A lone phenylalanine, the only aromatic residue in the site, sat among charged side chains on a helix of cysteine proteinase inhibitor A from flowering plants (Mesangiospermae). In the starting model, a nanobody laid its CDR3 along this helix, while CDR1, CDR2 and the framework gathered around the loop that followed it. All structures and binding changes described here came from computation on predicted interfaces, and none was measured.

Target sequence: SLEIDELARFAVDEHNKKQNALLEFGKVVNTKEQVVAGKMYYITLEATNGGVKKTYEAKVWVKPWENFKELQEFKPVDAATS

Starting nanobody: QVQLQESGGGLVQAGGSLRLSCAASGTTHSIDLAGWYRQAPGKERELVASILRDGTPAYADSVKGRFTISRDNAKNTVYLQMNSLKPEDTAVYYCAVLIIYRGPRYASYIYWGQGTQVTVSS

Predicted complex (target, then binder):
Amino acid sequence: SLEIDELARFAVDEHNKKQNALLEFGKVVNTKEQVVAGKMYYITLEATNGGVKKTYEAKVWVKPWENFKELQEFKPVDAATS
Amino acid sequence: QVQLQESGGGLVQAGGSLRLSCAASGTTHSIDLAGWYRQAPGKERELVASILRDGTPAYADSVKGRFTISRDNAKNTVYLQMNSLKPEDTAVYYCAVLIIYRGPRYASYIYWGQGTQVTVSS
């Protein structure tokens, strides 16, 4: 959806700023949600690093009533077989 | 429309220096993050150096101590000073910039330059 795409793009941009990297957001692959104080999104996404496509998982915490979002974790999906 | 103009490449003897420039036009937005990639024939593009909005740089191990990235925010321009050049630095160098748009909908894009050739002869 448009909102999930925005969260995924946010996650990549926050990762880039924290790690001084230049990943280019590609697309969302999968999303899981968990109800907490707000919502926790576990987003599987594709991004390109210098022309090489890789898959990552981002954990994003959203509290809509505060217009708050925060990247909790961003890691590559280890795809030794794929 | 955002456009990147790269300059400063060319042919240089080993041990020499070059200074690459990347000027962004067509936007009033500040560059959130910028970097330089390089690609030698038959190799994957690799990130050489990057710089945050606040000026904090990062470098690939292969260029640490020899290359310096900097930025001029007033000109929306990013520079790569390359010293002590080696034949293995020969590549096409690409500027990349991230601009984040914080309007009613979140958006961001990475813009790429056309590339500039750097050739280091032995």

Residues are numbered sequentially along each chain, not by an antibody scheme, and every mutation was in the binder.

## Variant 1: Y106N

All told, the Y106N variant was predicted to bind more weakly than the starting design. In CDR3, Y106 had rested against the target's helix at E6, R9, F10 and D13, and hydrogen-bonded to D13. The variant could not be placed reliably, but asparagine was probably too small to cover the same surface.

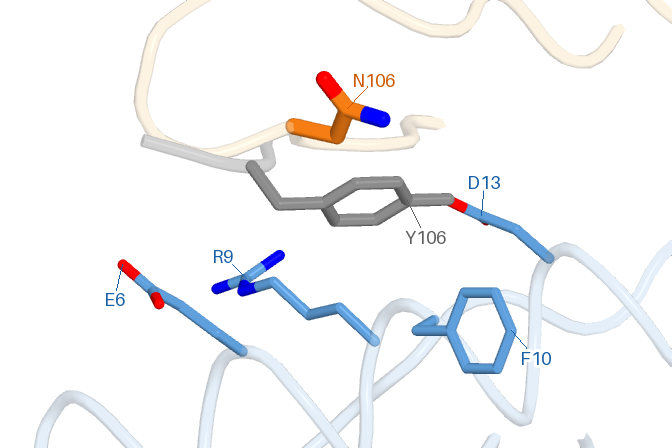
Y106N beside target E6, R9, F10 and D13, with the old side chain gray, the new one orange and target residues blue. These views use one predicted model apiece and draw its polar contacts as dashes; a bond that most other predictions lack is treated as absent in the text.

## Variant 2: I100W

Introducing I100W sharply lowered predicted binding. This CDR3 isoleucine had lain against target D13 and K17, a helical turn apart. No dependable model of the new complex emerged, so crowding by the bulky indole remained an inference.

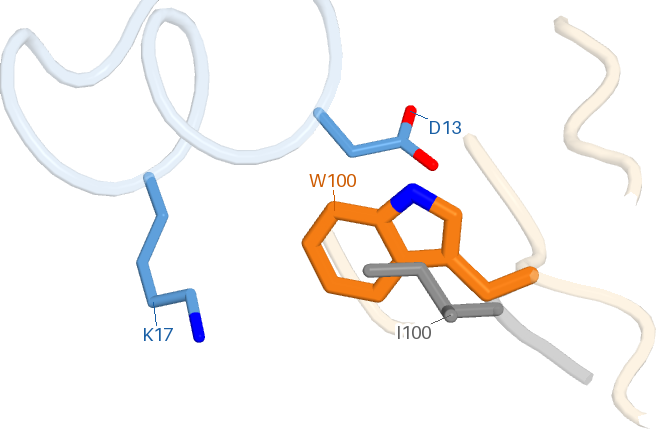
I100W with target D13 and K17.

## Variant 3: R105N

The takeaway for R105N was that computed binding deteriorated. The CDR3 arginine had contacted target L2 and formed a salt bridge with E6. The new arrangement was uncertain, although a short, neutral amide would be expected to lack both the reach and the charge.

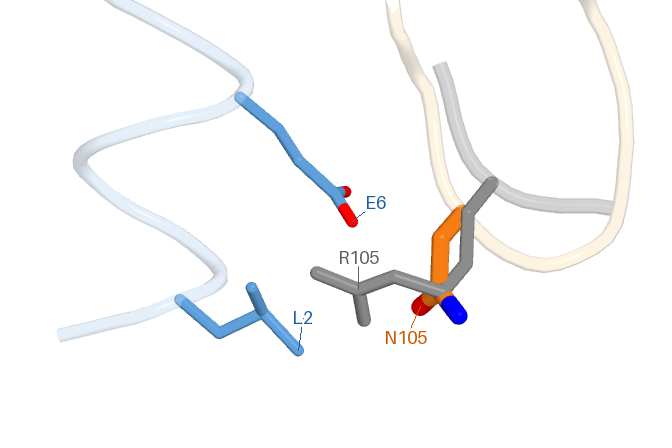
R105N with target L2 and E6.

## Variant 4: L98V+R105Y

L98V+R105Y appeared to impair modelled binding. In CDR3, L98 had leaned on target D13, and R105 had paired with target E6. Valine shortened one side chain and tyrosine removed the other's charge, but the variant had no trustworthy placement and their effects could not be separated.

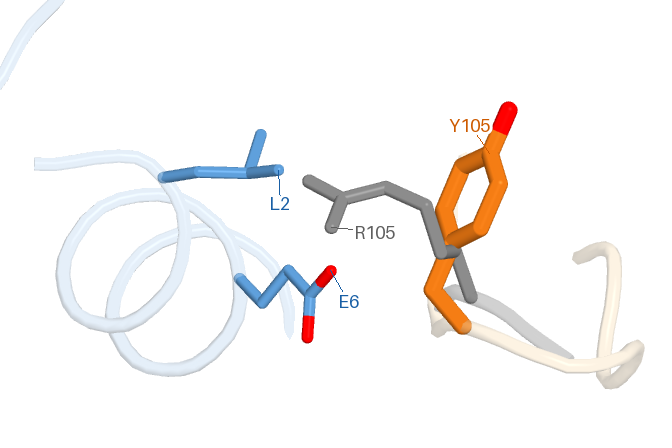
R105Y with target L2 and E6.

## Variant 5: L33V

All told, the L33V variant was predicted to bind more strongly, and it became the running best. The CDR1 leucine had touched target N16, N20 and L22; valine kept N16 and L22 but exchanged N20 for K17. Binder S50 also settled against target N20, and binder W112 against target G50. The shorter side chain may have allowed a closer fit where the helix ended.

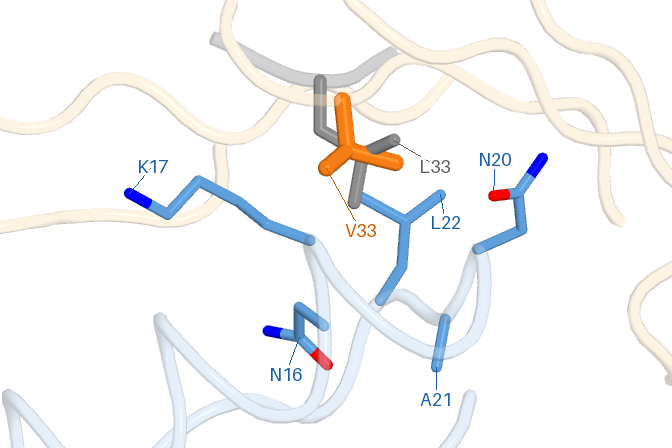
L33V with target N16, K17, N20, A21 and L22.

## Variant 6: L52G+R105K

Introducing L52G+R105K lowered predicted binding. In CDR2, L52 had covered target K17 and N20, whereas glycine only grazed N20. Lysine, though still positive, held neither of the arginine's contacts with target L2 and E6. Binder Y37 also lost its hydrogen bond to the target's L22 backbone. Either mutation could have been responsible.

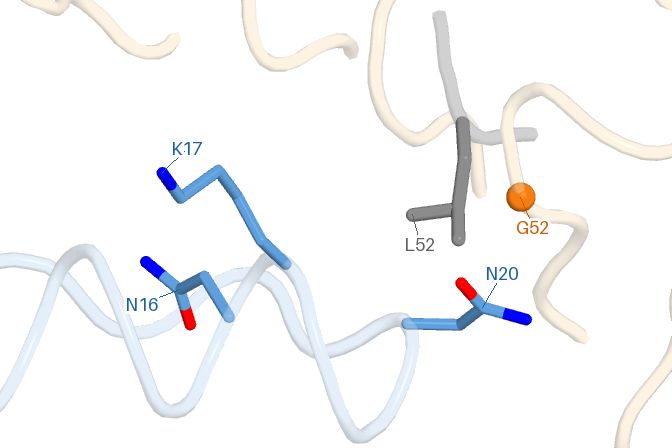
L52G with target N16, K17 and N20.

## Variant 7: Y106N

For Y106N, now on the L33V background, the takeaway was a steep fall in computed binding. Asparagine merely brushed target R9 and D13, giving up the ring's contact with F10 and the hydrogen bond to D13. The backbone of binder S108 also lost its bond to target R9, suggesting that tyrosine helped position the neighbouring residues.

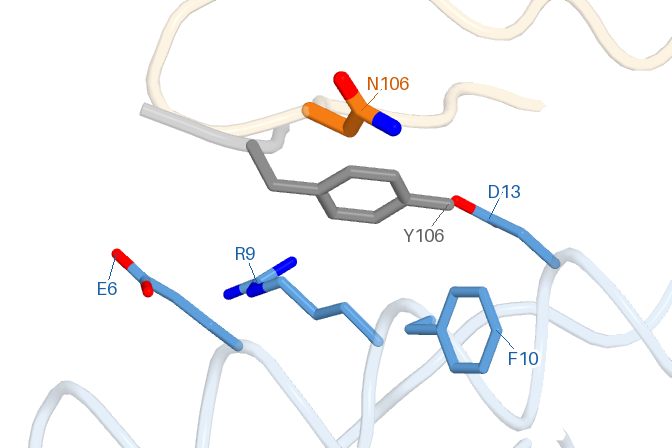
Y106N with target E6, R9, F10 and D13.

## Variant 8: A107I

A107I appeared to impair modelled binding severely. This CDR3 alanine had only glancing contact with target R9, too little to explain the loss, and the variant's geometry was unresolved. A large, branched side chain may have distorted the loop beside binder Y106.

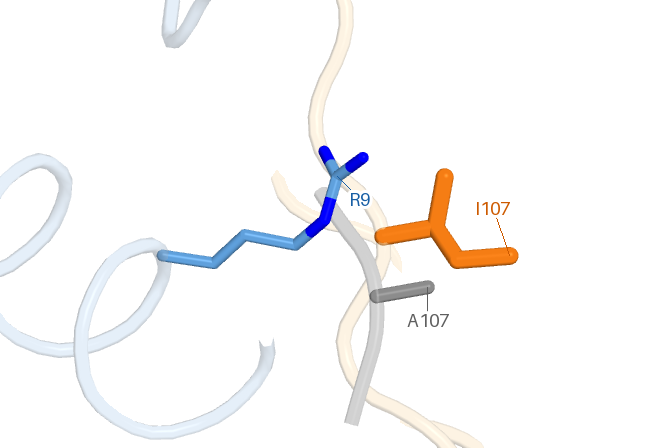
A107I with target R9.

## Variant 9: T56S+Y106K

Overall, the T56S+Y106K variant was predicted to bind more weakly. In CDR2, serine preserved threonine's backbone hydrogen bond to target N20. Lysine, however, found no lasting partner in place of tyrosine's contacts with target R9, F10 and D13. This pointed toward Y106K as the cause, although it was not tested alone.

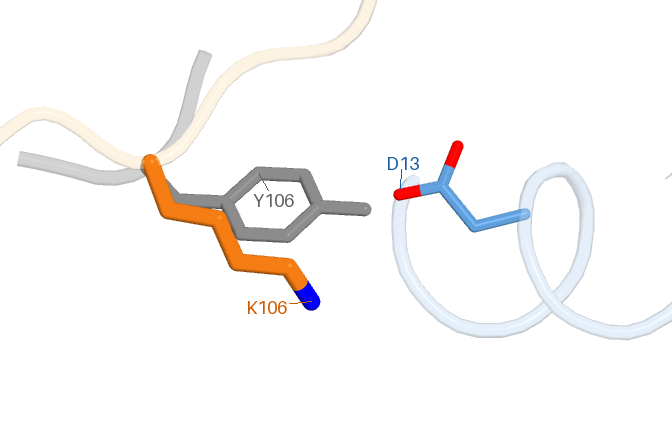
Y106K with target D13, the old binder superimposed on the new pose.

## Variant 10: L98V+I100W

Introducing L98V+I100W greatly lowered predicted binding. In the running best, L98 only skimmed target D13, N16 and L22, while I100 sat against D13 and K17. The new contacts could not be established. The result resembled that of I100W alone and revealed little about valine.

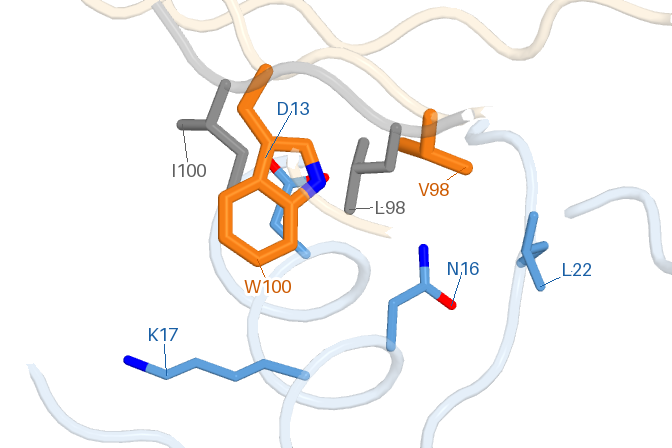
L98V+I100W with target D13, N16, K17 and L22.

## Variant 11: I110V

The takeaway for I110V was that computed binding improved, and the mutation joined L33V in the running best. Near the end of CDR3, isoleucine had touched target L22 and the strand residue E24; valine kept only E24. Binder Y37 also lost its bond to the target's L22 backbone. These losses did not explain the gain, though relief of crowding was possible.

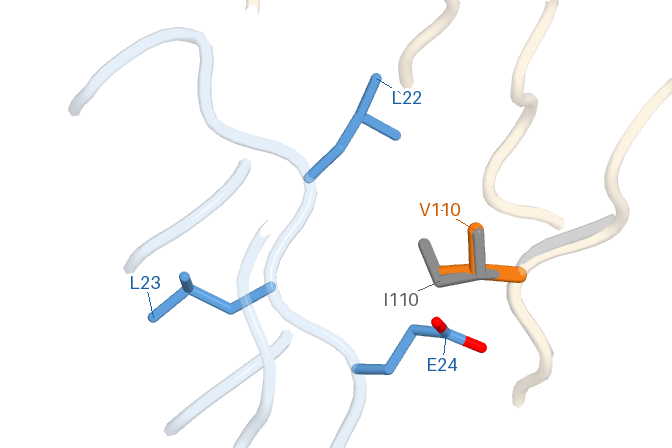
I110V with target L22, L23 and E24.

## Variant 12: A107V

A107V appeared to weaken modelled binding greatly. Valine, like alanine, scarcely reached target R9, but the adjacent binder Y106 no longer rested on target R9 and F10. Together with A107I, this suggested that a beta-branched side chain here disturbed the tyrosine's seating.

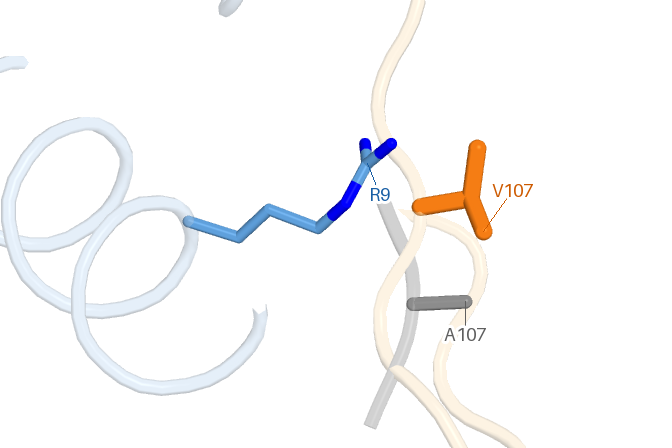
A107V with target R9.

## Variant 13: L52D

All told, the L52D variant was predicted to bind far more weakly. Leucine had offered a nonpolar surface to target K17 and N20. Aspartate might in principle pair with that lysine, but no reliable structure supported this. Removing water from a carboxylate may have cost more than any attraction repaid.

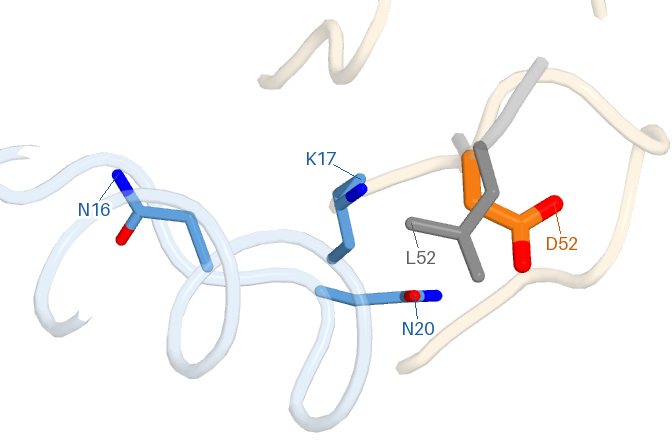
L52D with target N16, K17 and N20.

## Variant 14: S50P

Introducing S50P lowered predicted binding. The CDR2 serine had hydrogen-bonded to the backbone of target N20; proline stayed in contact but had no donor to offer. That loss apparently outweighed the contacts regained by binder Y37 and L98 with target L22 and D13, respectively.

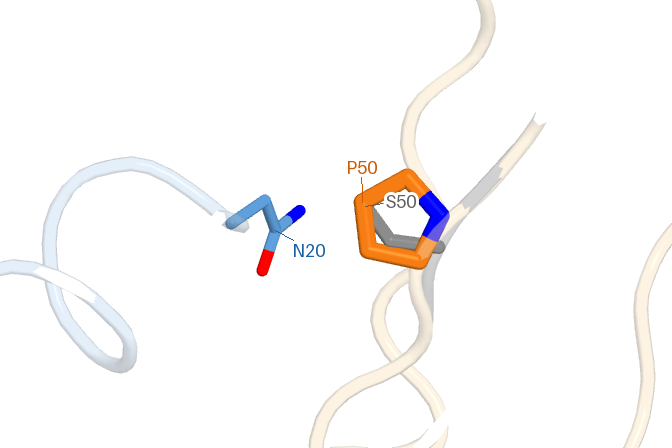
S50P with target N20.

## Variant 15: Y106D

The takeaway for Y106D was that computed binding deteriorated sharply. Tyrosine's hold on target R9, F10 and D13 dwindled to a faint contact with R9, and target E6 and D13 probably disfavored another acid nearby. Binder R105 also drew near the like-charged target R9. A new salt bridge between binder E44 and target K54 did not compensate.

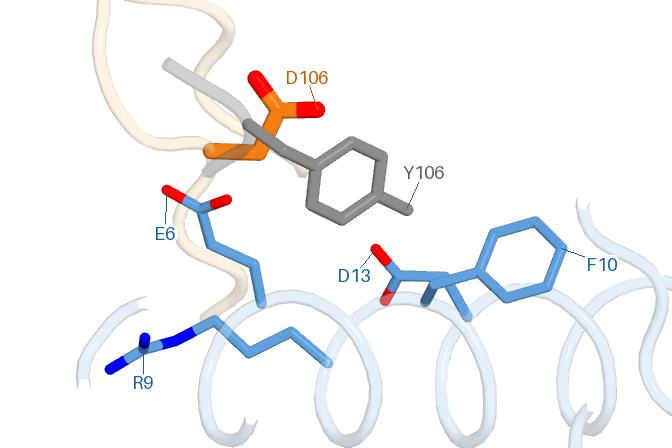
Y106D with target E6, R9, F10 and D13.

## Variant 16: R53E+A107S

R53E+A107S appeared to improve modelled binding, and both mutations entered the running best. Position 53 in CDR2 had no persistent target contact before or after, and serine, like alanine, only grazed target R9. Elsewhere, binder Y37 regained its bond to the target's L22 backbone, and binder L98 its contact with target D13. The benefit seemed indirect and could not be assigned to either mutation.

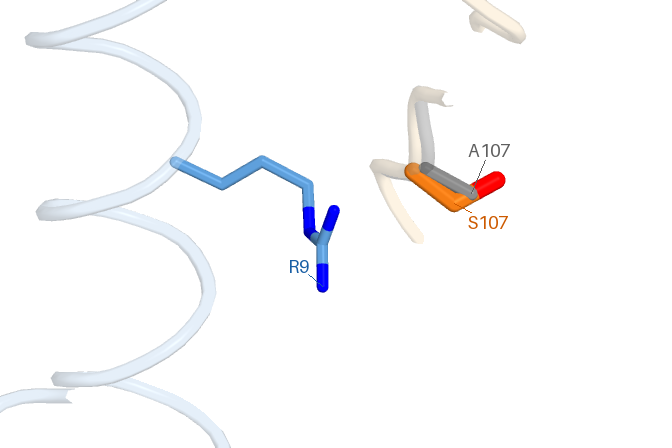
A107S with target R9.

## Variant 17: V33L+V110I

Overall, the V33L+V110I variant, which restored both original residues, was predicted to bind far more weakly. Leucine lost valine's contact with target K17, while isoleucine regained target L22. In the framework, Y37 and W112 no longer nestled against target N49 and G50, respectively. The larger side chains may have propped the surfaces apart.

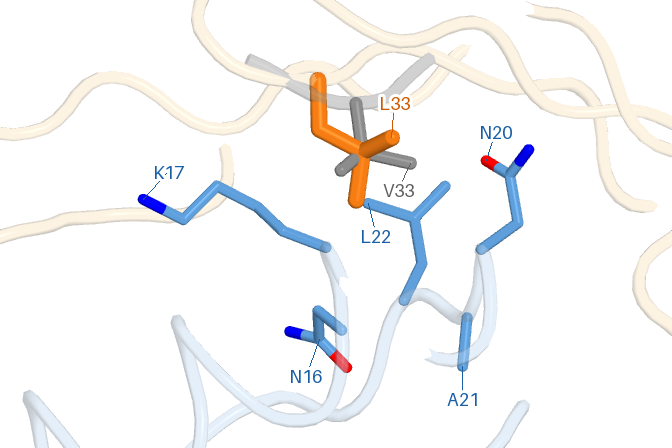
V33L with target N16, K17, N20, A21 and L22.

## Variant 18: G35W

Introducing G35W drastically lowered predicted binding. This CDR1 glycine had lain just within reach of target L22. The variant yielded no credible arrangement, but tryptophan plausibly filled space that the target's leucine needed.

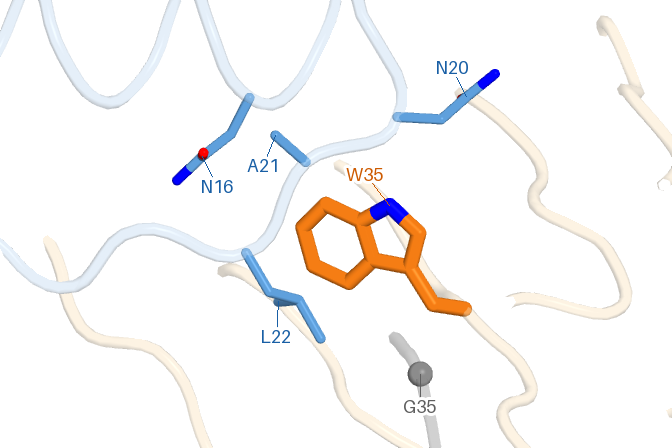
G35W with target N16, N20, A21 and L22.

## Variant 19: P57Q+S108N

For P57Q+S108N, the takeaway was a large loss of computed binding. Position 57 in CDR2 remained at the fringe of target N20. In CDR3, asparagine kept serine's hydrogen bond to target D13 and added one to the F25 backbone, but lost the packing and backbone bond with R9. Binder V33 also left target N16 and K17, suggesting a shifted pose for which neither mutation could be singled out.

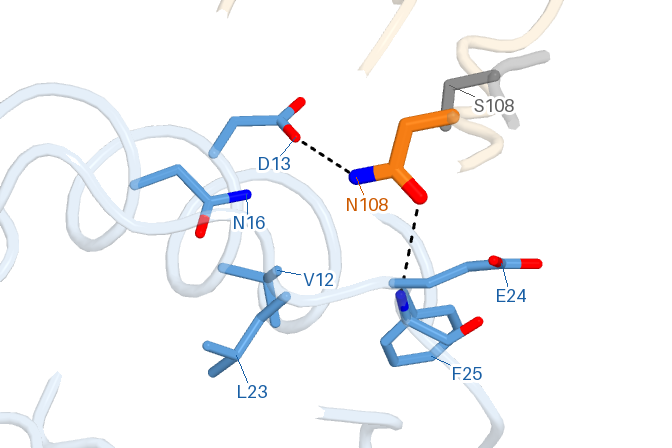
S108N with target V12, D13, N16, L23, E24 and F25, the old binder superimposed on the new pose.

## The resulting design

The best design overall was variant 16, carrying L33V+R53E+A107S+I110V. It was predicted to bind far more strongly than the start, with moderate confidence in its modelled interface.

Final sequence: QVQLQESGGGLVQAGGSLRLSCAASGTTHSIDVAGWYRQAPGKERELVASILEDGTPAYADSVKGRFTISRDNAKNTVYLQMNSLKPEDTAVYYCAVLIIYRGPRYSSYVYWGQGTQVTVSS

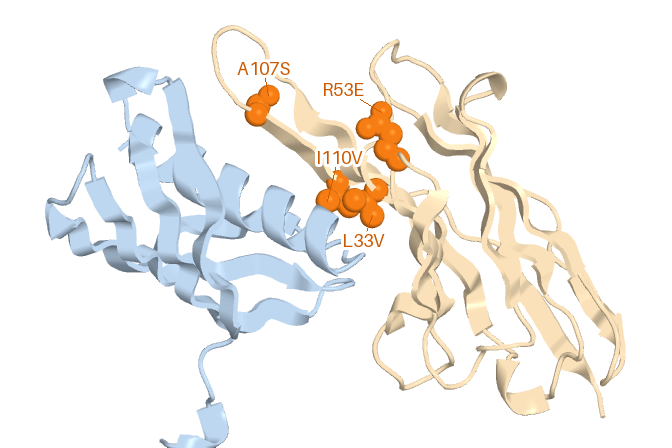
The final complex, with the target pale blue, the binder pale orange and side chains that differ from the start as orange spheres.

## What the target favored

Along the target's helix, the predictions favored a binder with tyrosine at 106, spanning target R9, F10 and D13; asparagine, aspartate and a variant containing lysine all fared worse. The best design also kept R105 for its salt bridge to target E6, I100 against target D13 and K17, and S108 bonded to target R9 and D13. Position 107 appeared to need a small residue, alanine or serine.

Around the target's loop, the predictions favored a hydrogen-bond donor at binder position 50 and a nonpolar side chain at 52, both facing target N20. Compact valines at 33 and 110 each improved computed binding. Framework Y37 and W112 extended the interface to target L22, E24, N49 and G50, though neither was varied.

The changes to avoid, according to the models, were tryptophan at binder positions 35 or 100, beta-branching at 107, proline at 50, and aspartate at 52 or 106. This site appeared to reward modest trimming near its L22, with the binder's aromatic and polar anchors left in place.